Fitting a nanobody to a strand edge and a helix

An exposed strand edge offers backbone groups that need hydrogen-bond partners in precise positions, while a helix beside it mixes hydrophobic and charged side chains. A binder covering both must bury the greasy surface while replacing the water it strips from the polar groups. This is the problem posed by our target, a multi-ubiquitin domain-containing protein from Hyphomicrobiales.

Target sequence: MANPNADTVEIFVNTQPHHVSKGEISHADLVKIAYGVVGEEVRGYSVTYERGPNPDKPDDVLPFGGSIKVKKDMRFDVFPTGRS

Starting nanobody: QVQLVESGGGLVQAGGSLRLSCAASGNIFVDYLVGWYRQTPGSQRELVATIYIFADGRAGNTNYVDSVKGRFTISGDNAKNTVYLQMSSLKPEDTAVYYCNLELIGTSPDGENNYWGQGTQVTVSS

Predicted structure:
């Protein structure tokens, strides 16, 4: 049995609540949450967040390949960009 | 630790149907993604379909690769902690070992986020 940290955090992805491990969450994770998409197609999605862990810049873009420490009540917007 | 057991594979004629099952055991406290993958000898495992599962067991979004859209359906049964792949209109090209994958969302302190089953053979004869 994996020994998960008993702590989980609630975040919001496209306004819907989700429960994730305390730690980091990646751009890829958020695309999985919002659309169930994995692999190379993940690159076609944009992620922004609010209420992030850096008090000096709590709202920002989470780029492809990036990760961020998850904080309770973070809000993520995940959307297809069509970037090519 | 999460363990996965696939079942439901077998031999079927083209045009036929099979339902694969992926039963999960262990304690899961976060949202997770279940995926079905398939592999032929000499090739990498390729994604077939995914389903998002909330921490409370409720099923969320599904996704399919183009080659199976309209023929395969992924679904969850929270009461049995099981995910299914219903395969219809099977073609010889669908012949492969099918694997179930479960990925916990987020980085676990233990580093164990990703689990695979042993695989189940699907063979579609012409």
């Amino acid at each position: 049995m994996a020994n998960p940290n008993a702590d989980t955090v609630e975040i919001f992805v496209n306004t819907q609540p989700h429960h994730v491990s305390k730690g980091e969450i990646s751009h890829a994770d958020l695309v999985k949450i919002a659309y169930g998409v994995v692999g190379e197609e993940v690159r076609g999605y944009s992620v922004t967040y609010e209420r992030g862990p850096n008090p000096d810049k709590p709202d920002d873009v989470l780029p492809f390949g990036g990760s961020i420490k998850v904080k309770k009540d973070m809000r993520f917007d995940v959307f297809p960009t069509g970037r090519s | 630790q999460v363990q996965l057991v696939e079942s439901g594979g077998g031999l079927v004629q083209a045009g036929g149907s099979l339902r694969l099952s992926c039963a999960a055991s262990g304690n899961i406290f976060v949202d997770y993604l279940v995926g079905w993958y398939r592999q032929t000898p000499g090739s990498q495992r390729e994604l077939v379909a995914t389903i998002y599962i909330f921490a409370d067991g409720r099923a969320g979004n599904t996704n399919y690769v183009d080659s199976v859209k309209g023929r395969f359906t992924i679904s969850g049964d929270n009461a049995k902690n099981t995910v299914y792949l219903q395969m219809s209109s099977l073609k010889p090209e669908d012949t492969a070992v099918y694997y179930c994958n479960l990925e916990l969302i987020g980085t676990s302190p233990d580093g164990e986020n990703n689990y695979w089953g042993q695989g189940t053979q699907v063979t579609v004869s012409s």

Numbering is sequential along each chain and follows no antibody scheme. All structures and outcomes here are computed, so treat them as plausible predictions that no measurement has checked.

At the start, the binder's CDR1 and CDR2 loops gather around target His18, His19 and Val20. CDR3 pairs with the backbone of target Ser21 and Glu24 and reaches the helix at Lys32 and Ile33. Each variant is compared with the working design, meaning the best so far.

1. Binder Phe54 to Tyr, in CDR2, is predicted to be neutral as far as binding goes. Either ring rests against target His18, and the added hydroxyl finds no hydrogen-bond partner on the target. The shared aromatic ring seems to supply what this contact needs, and Phe54 stays.

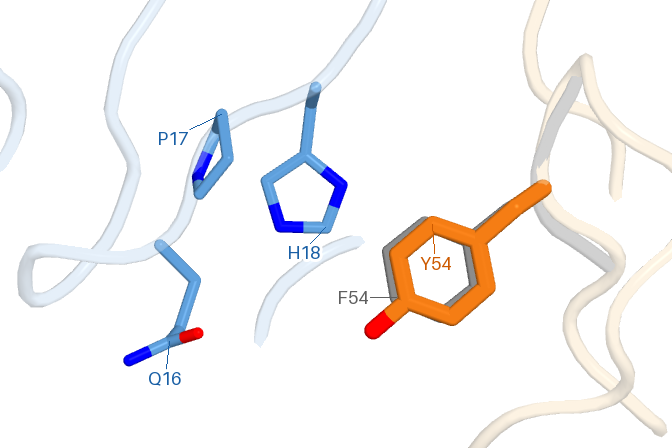
Binder Phe54 to Tyr, with the old side chain in gray, the new one in orange, and target Gln16, Pro17 and His18 in blue. In every panel, a dashed line is a polar contact in that particular model; only those that persist from model to model count as bonds in the text.

2. For binder Thr107 to Phe, in CDR3, the computed result is a loss of binding relative to the working design. Threonine hydrogen-bonds to the backbone of target Glu24 through both its own backbone and its side chain. Phenylalanine lacks the hydroxyl, which may matter in this background, but the variant has no reliable pose to confirm it. Thr107 stays.

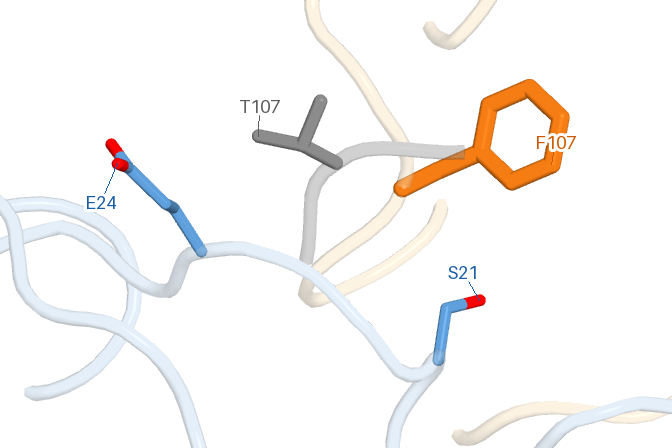
Binder Thr107 to Phe, beside target Ser21 and Glu24.

3. With binder Asp31 to Leu, in CDR1, the predicted grip on the target is far looser than before. Aspartate lies against target His18 and His19, hydrogen-bonding to the former and to the backbone of the latter. The variant cannot be placed with confidence, but a leucine side chain forms no hydrogen bonds and probably leaves these polar groups unsatisfied. Asp31 is kept.

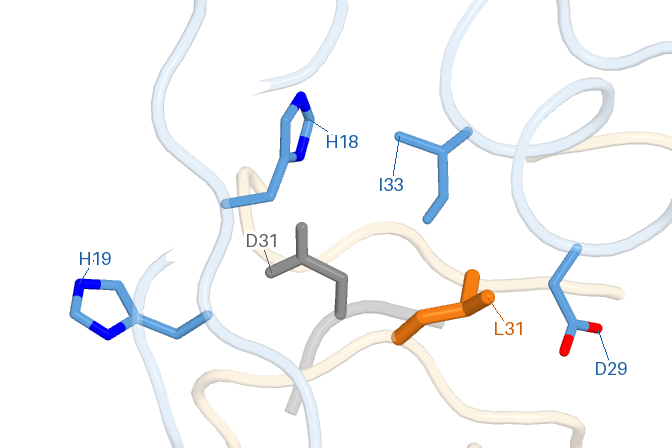
Binder Asp31 to Leu, with target His18, His19, Asp29 and Ile33.

4. If binder Arg58 to Leu is introduced in CDR2, the predicted verdict for binding is impairment. Arginine has no lasting contact with the target, and the variant's placement is uncertain, so the contacts do not explain this result. Arg58 remains.

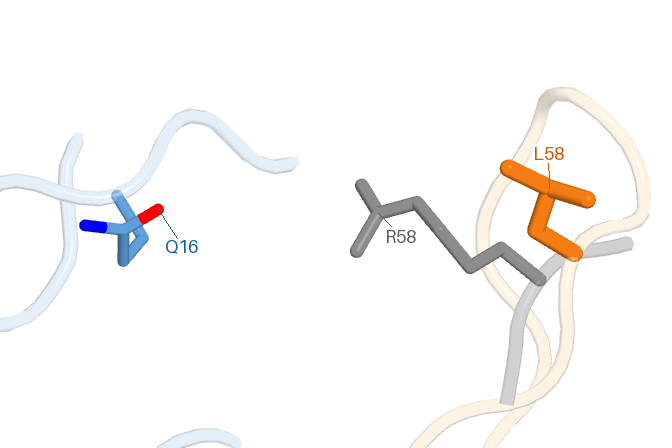
Binder Arg58 to Leu, shown with target Gln16.

5. Binder Asn27 to Tyr and Asp31 to Thr in CDR1, with Ile105 to Val in CDR3, are predicted to render the binder far less potent at binding. Asn27 has no persistent target contact, whereas Asp31 bonds to target His18 and His19, and Ile105 lies against target Val20, Lys32 and Ile33. No dependable pose emerges. Losing the carboxylate and shortening the hydrophobic side chain could both hurt, but their shares cannot be separated. None is kept.

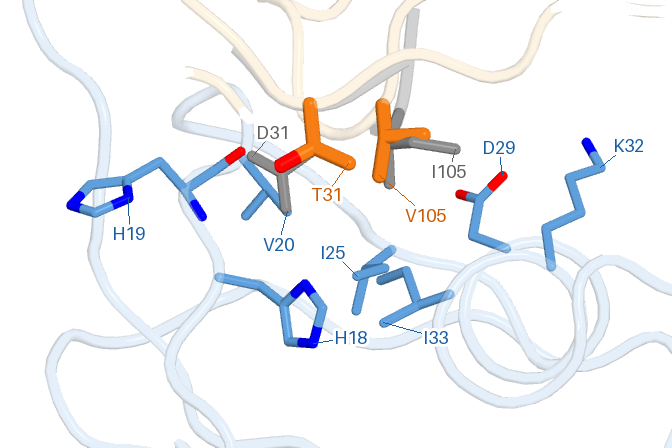
Binder Ile105 to Val and Asp31 to Thr, laid onto the earlier design's pose, with target His18, His19, Val20, Lys32 and Ile33.

6. Under binder Phe29 to Leu and Leu33 to Phe in CDR1, with Pro109 to Val in CDR3, the modelled interface becomes far stronger. Leu33 meets only target Lys32, while Phe33 also reaches Gly36 and Val38. Binder position 29 only grazes the target before and after, and position 109 makes no steady contact. Elsewhere, binder Asn63 gains a hydrogen bond to the target Gly36 backbone as Thr50 loses its own, and binder Leu47 and Glu103 lose their packing against target Val38 and Lys32, respectively. The ring's wider coverage is a plausible cause, though no variant isolates it. All three mutations enter the working design.

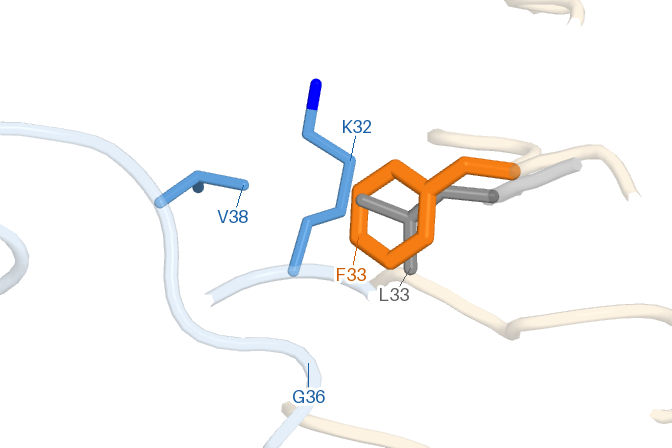
Binder Leu33 to Phe, with target Lys32, Gly36 and Val38.

7. Binder Phe33 to Arg is predicted to be highly detrimental to binding. The phenyl ring covers target Lys32, Gly36 and Val38, while the arginine variant has no trustworthy pose. Trading a flat hydrophobic face for a positive charge beside a lysine probably both spoils packing and adds repulsion. Phe33 stays.

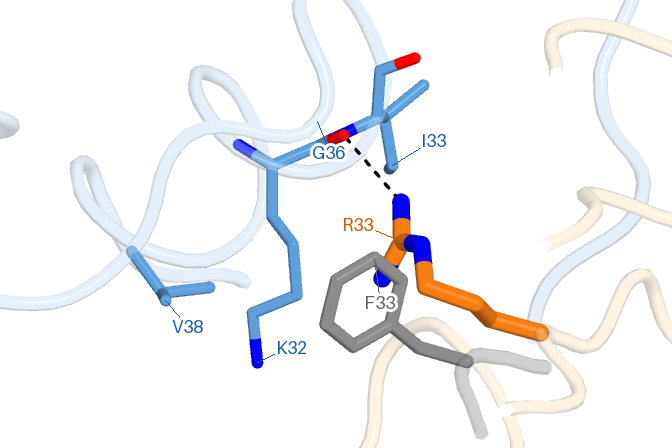
Binder Phe33 to Arg, with target Lys32, Ile33, Gly36 and Val38.

8. For binder Val30 to Leu, Thr50 to Tyr and Gly106 to Tyr, one in each CDR, the computed result is a large loss of binding. Leu30 keeps target Thr8 and Val20 but exchanges His19 for Ser21. Where the old residues make only light contact, Tyr50 hydrogen-bonds to the target Gly36 backbone and Tyr106 leans on target Ser21. Despite other new contacts, binder Phe33 leaves target Gly36 and Val38, and binder Ile105 loses its backbone bond to Ser21. The added bulk seems to displace more useful interactions, and the set is dropped.

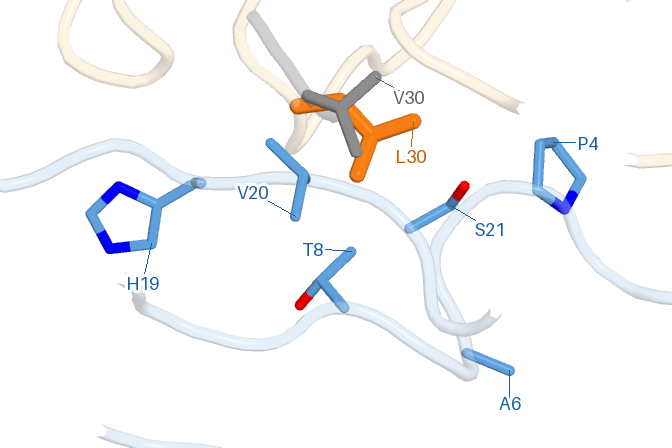
Binder Val30 to Leu, with target Thr8, His19, Val20 and Ser21.

9. With binder Ile28 to Asn and Phe33 to Trp in CDR1, plus Ile105 to Met, the expected grip is much looser. Ile28 has no regular target contact, Phe33 covers the end of the target helix, and Ile105 touches target Val20 and Ile33. The variant's pose is unresolved. Tryptophan may be too large for its place, but this combination cannot show which mutation is responsible. The working design is unchanged.

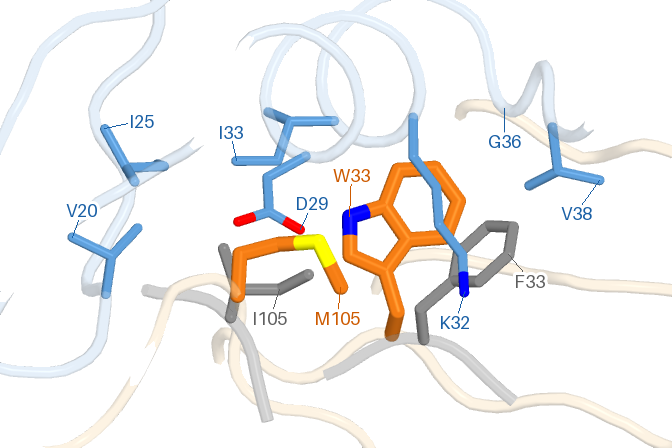
Binder Ile105 to Met and Phe33 to Trp, with target Val20, Lys32, Ile33, Gly36 and Val38.

10. If binder Leu104 to Phe, Gly106 to Asn and Thr107 to Val are introduced in CDR3, the predicted verdict is severe impairment. Asn106 goes beyond glycine's light contacts, bonding to the backbone of target Ser21 and Glu24 and touching Ile25. Phe104 loses leucine's faint contact with Ser21, and Val107 brushes only Glu24. The pose shifts, breaking the bonds from binder Ile105 to target Ser21 and from binder Asn63 to target Gly36. The new hydrogen bonds apparently do not repay that disturbance, and none of the mutations is retained.

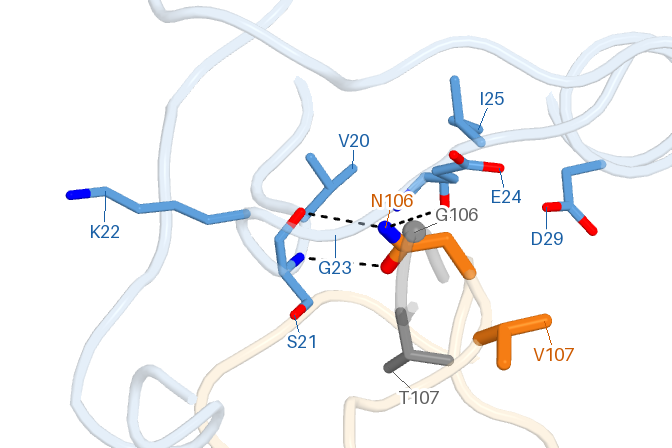
Binder Gly106 to Asn and Thr107 to Val, with target Ser21, Lys22, Glu24 and Ile25.

11. Binder Thr107 to Phe, now made in the current working design, is predicted to leave the binder about equally potent at binding. Here threonine only skims target Ser21, Lys22 and Glu24. Phenylalanine contacts target Ala2 and Gly23 and pairs backbones with Glu24, while binder Asp31 regains a bond to the target His19 backbone. The contrast with variant 2 may arise because threonine now has no hydrogen bond to the target to lose. Thr107 stays.

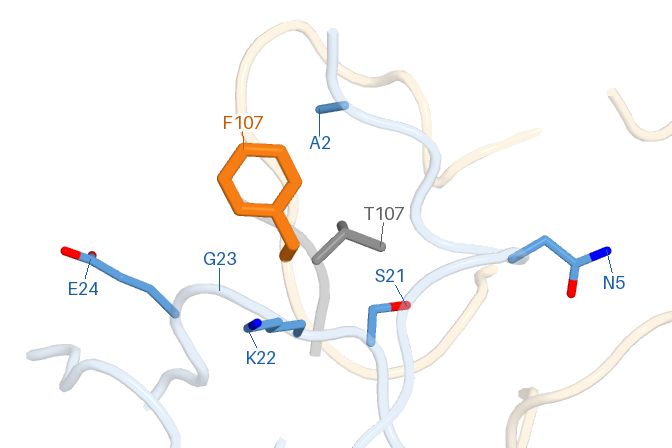
Binder Thr107 to Phe, with target Ala2, Ser21, Lys22, Gly23 and Glu24.

12. Under binder Asp31 to Ser, Thr50 to Ala and Ile105 to Phe, the modelled interface becomes far weaker. Ser31 bonds to the target His19 backbone but loses aspartate's hydrogen bond to His18 and its packing against both histidines. Ala50 gives up a slight touch on target Gly36, and Phe105 adds target Asp29 and Lys32. The pose shifts, with binder Leu47 and Glu103 recovering their early packing. Loss of Asp31 is a reasonable suspect given variant 3, although it is not isolated here. The set is discarded.

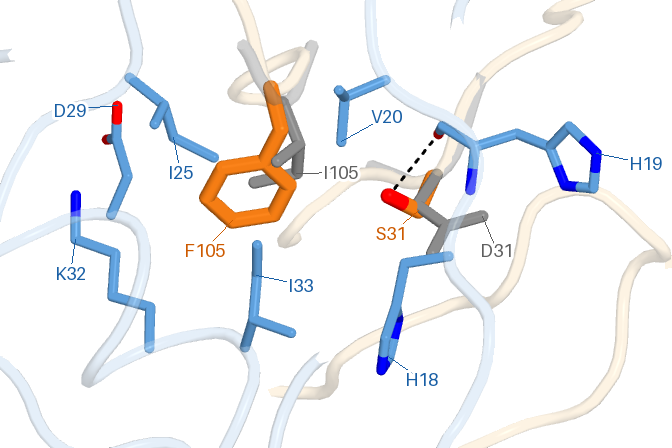
Binder Ile105 to Phe and Asp31 to Ser, with target His18, His19, Val20, Asp29, Lys32 and Ile33.

13. As far as predicted binding goes, binder Gly106 to Lys is strongly detrimental. Glycine sits lightly against target Ser21, Glu24 and Asp29. Those acids might seem to invite a positive charge, yet no convincing pose results. This CDR3 position may need glycine's small size or backbone freedom, and Gly106 is kept.

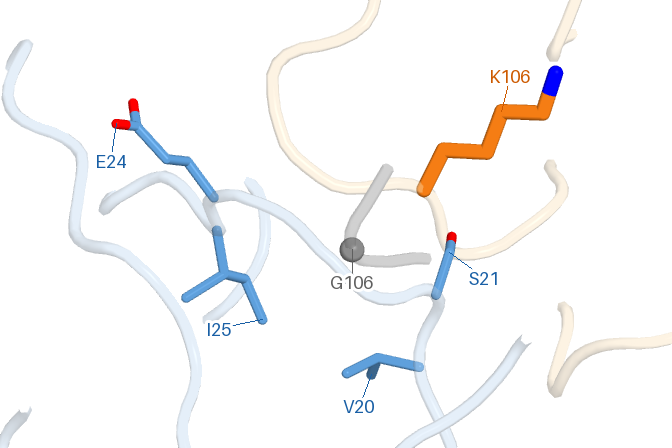
Binder Gly106 to Lys, with target Val20, Ser21, Glu24 and Ile25.

14. For binder Tyr52 to Arg, in CDR2, the computed result is a large loss of binding. Tyrosine hydrogen-bonds to target His18 and lies against both His18 and Ile33. The arginine variant has no well-defined placement. Its flexible, charged chain is probably a poor substitute for a rigid ring with a positioned hydroxyl, and Tyr52 stays.

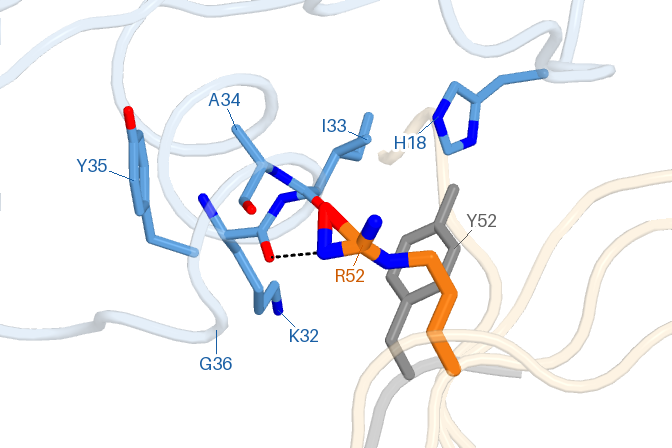
Binder Tyr52 to Arg, with target His18, Lys32 and Ile33.

15. With binder Gly106 to Arg, the predicted grip is far looser than before. Glycine's glancing contacts with target Ser21, Glu24 and Asp29 give way to an uncertain pose, as with lysine. Both results suggest that space or loop shape matters more here than complementary charge. Gly106 remains.

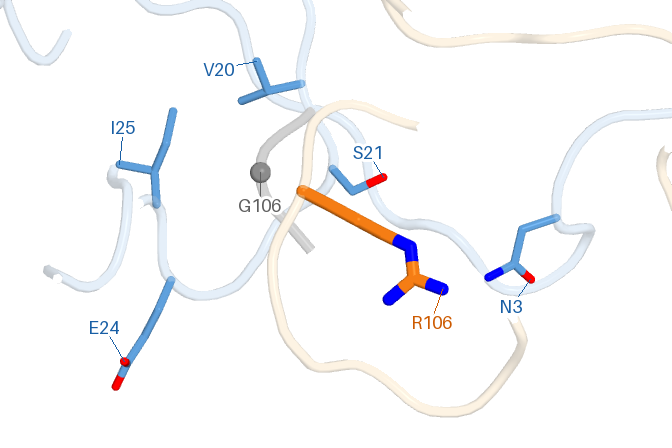
Binder Gly106 to Arg, with target Asn3, Val20, Ser21, Glu24 and Ile25.

16. If binder Ile105 to Phe is introduced alone, the predicted verdict is improvement. Phenylalanine preserves the contacts with target Val20 and Ile33 and the backbone bond to Ser21, and extends to Asp29 and Lys32. Binder Asp31 gains a bond to the target His19 backbone, while binder Asn63 loses its bond to target Gly36. A longer hydrophobic side chain may better fill the space between strand and helix. Phe105 joins the working design, and its success suggests that the loss in variant 12 depends on the accompanying mutations.

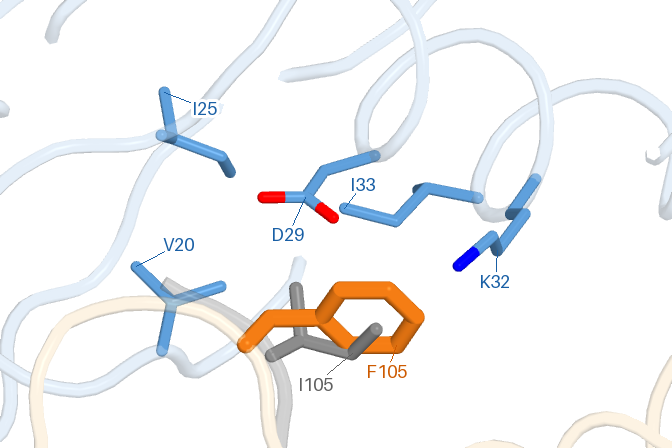
Binder Ile105 to Phe, with target Val20, Ile25, Asp29, Lys32 and Ile33.

17. Binder Tyr52 to Ile is expected to render the binder less potent at binding. Isoleucine still meets target Ile33 but loses both the packing and the hydrogen bond with His18, and binder Ala55 parts from target His19. An aliphatic side chain appears to do only part of tyrosine's job, so Tyr52 is retained.

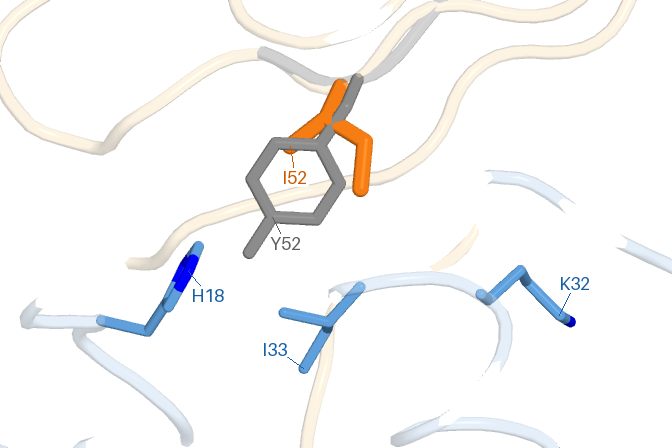
Binder Tyr52 to Ile, with target His18, Lys32 and Ile33.

18. Under binder Phe105 to Asn, the modelled interface becomes much weaker. Phenylalanine nestles among target Val20, Asp29, Lys32 and Ile33, whereas the asparagine variant cannot be reliably positioned. A short polar amide would probably shed water without finding good partners on valine and isoleucine side chains. The mutation is not kept.

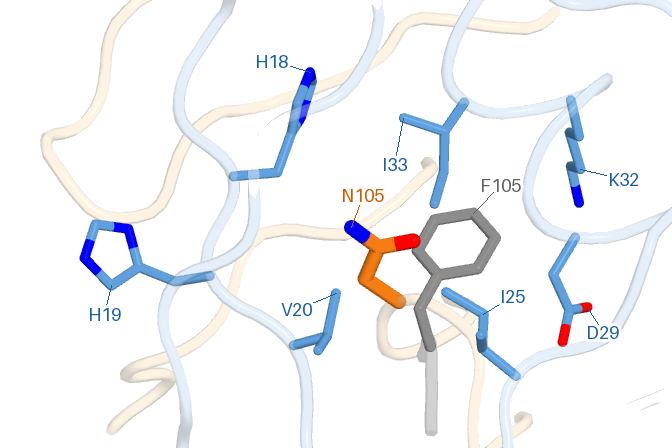
Binder Phe105 to Asn, with target Val20, Asp29, Lys32 and Ile33.

19. Binder Phe105 to Met is predicted to be beneficial for binding. Methionine gives up target Asp29 and Lys32 but keeps Val20, Ile33 and the backbone pairing with Ser21. Its backbone makes a further hydrogen bond to Ser21, and binder Asn63 recovers its bond to target Gly36. A flexible hydrophobic chain may fill the space while letting nearby hydrogen bonds settle. Met105 is carried forward, which suggests that methionine alone does not explain variant 9.

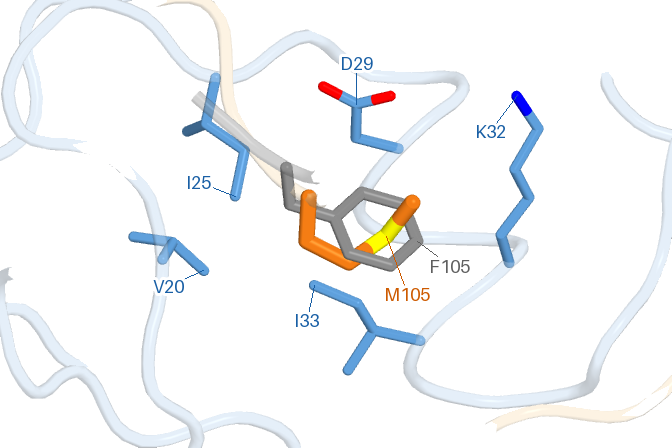
Binder Phe105 to Met, with target Val20, Ile25, Asp29, Lys32 and Ile33.

The best design overall is variant 19, which differs from the start by Phe29 to Leu, Leu33 to Phe, Ile105 to Met and Pro109 to Val. It is predicted to bind far better than the starting nanobody, and its interface is modelled with confidence.

Final sequence: QVQLVESGGGLVQAGGSLRLSCAASGNILVDYFVGWYRQTPGSQRELVATIYIFADGRAGNTNYVDSVKGRFTISGDNAKNTVYLQMSSLKPEDTAVYYCNLELMGTSVDGENNYWGQGTQVTVSS

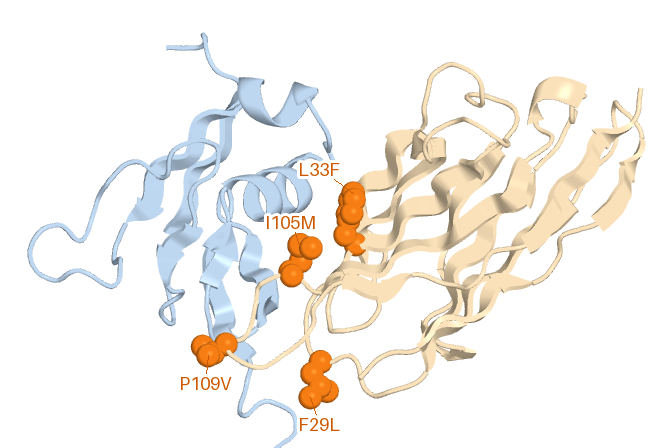
The whole final complex, with the target in pale blue, the binder in pale orange, and side chains that differ from the start as orange spheres.

What does this target want from a binder? Along the strand, the predictions favor well-placed polar groups supported by rings. Binder Asp31 bonds to target His18 and the His19 backbone, and binder Tyr52 both bonds to His18 and bridges to target Ile33. Binder position 54 accepts either Phe or Tyr.

Toward the helix, the predictions favor hydrophobic side chains of suitable shape. At binder position 105, facing target Val20 and Ile33, Met is preferred to Phe, and Phe to Ile. Binder Phe33 covers target Lys32, Gly36 and Val38, although its gain over leucine is seen only together with Leu29 and Val109. Around these positions, binder Glu103 forms a salt bridge with target Lys32, and framework Asn61 and Asn63 bond to the backbone at the helix end, but no variant tests them.

The predictions argue against replacing binder Asp31, putting arginine at 33 or 52, putting a short polar residue at 105, or enlarging Gly106. They also disfavor leucine at 58, for reasons the contacts do not reveal. Across the site, they favor mutations that preserve the backbone pairing with target His19 and Ser21 over those that add contacts at its expense.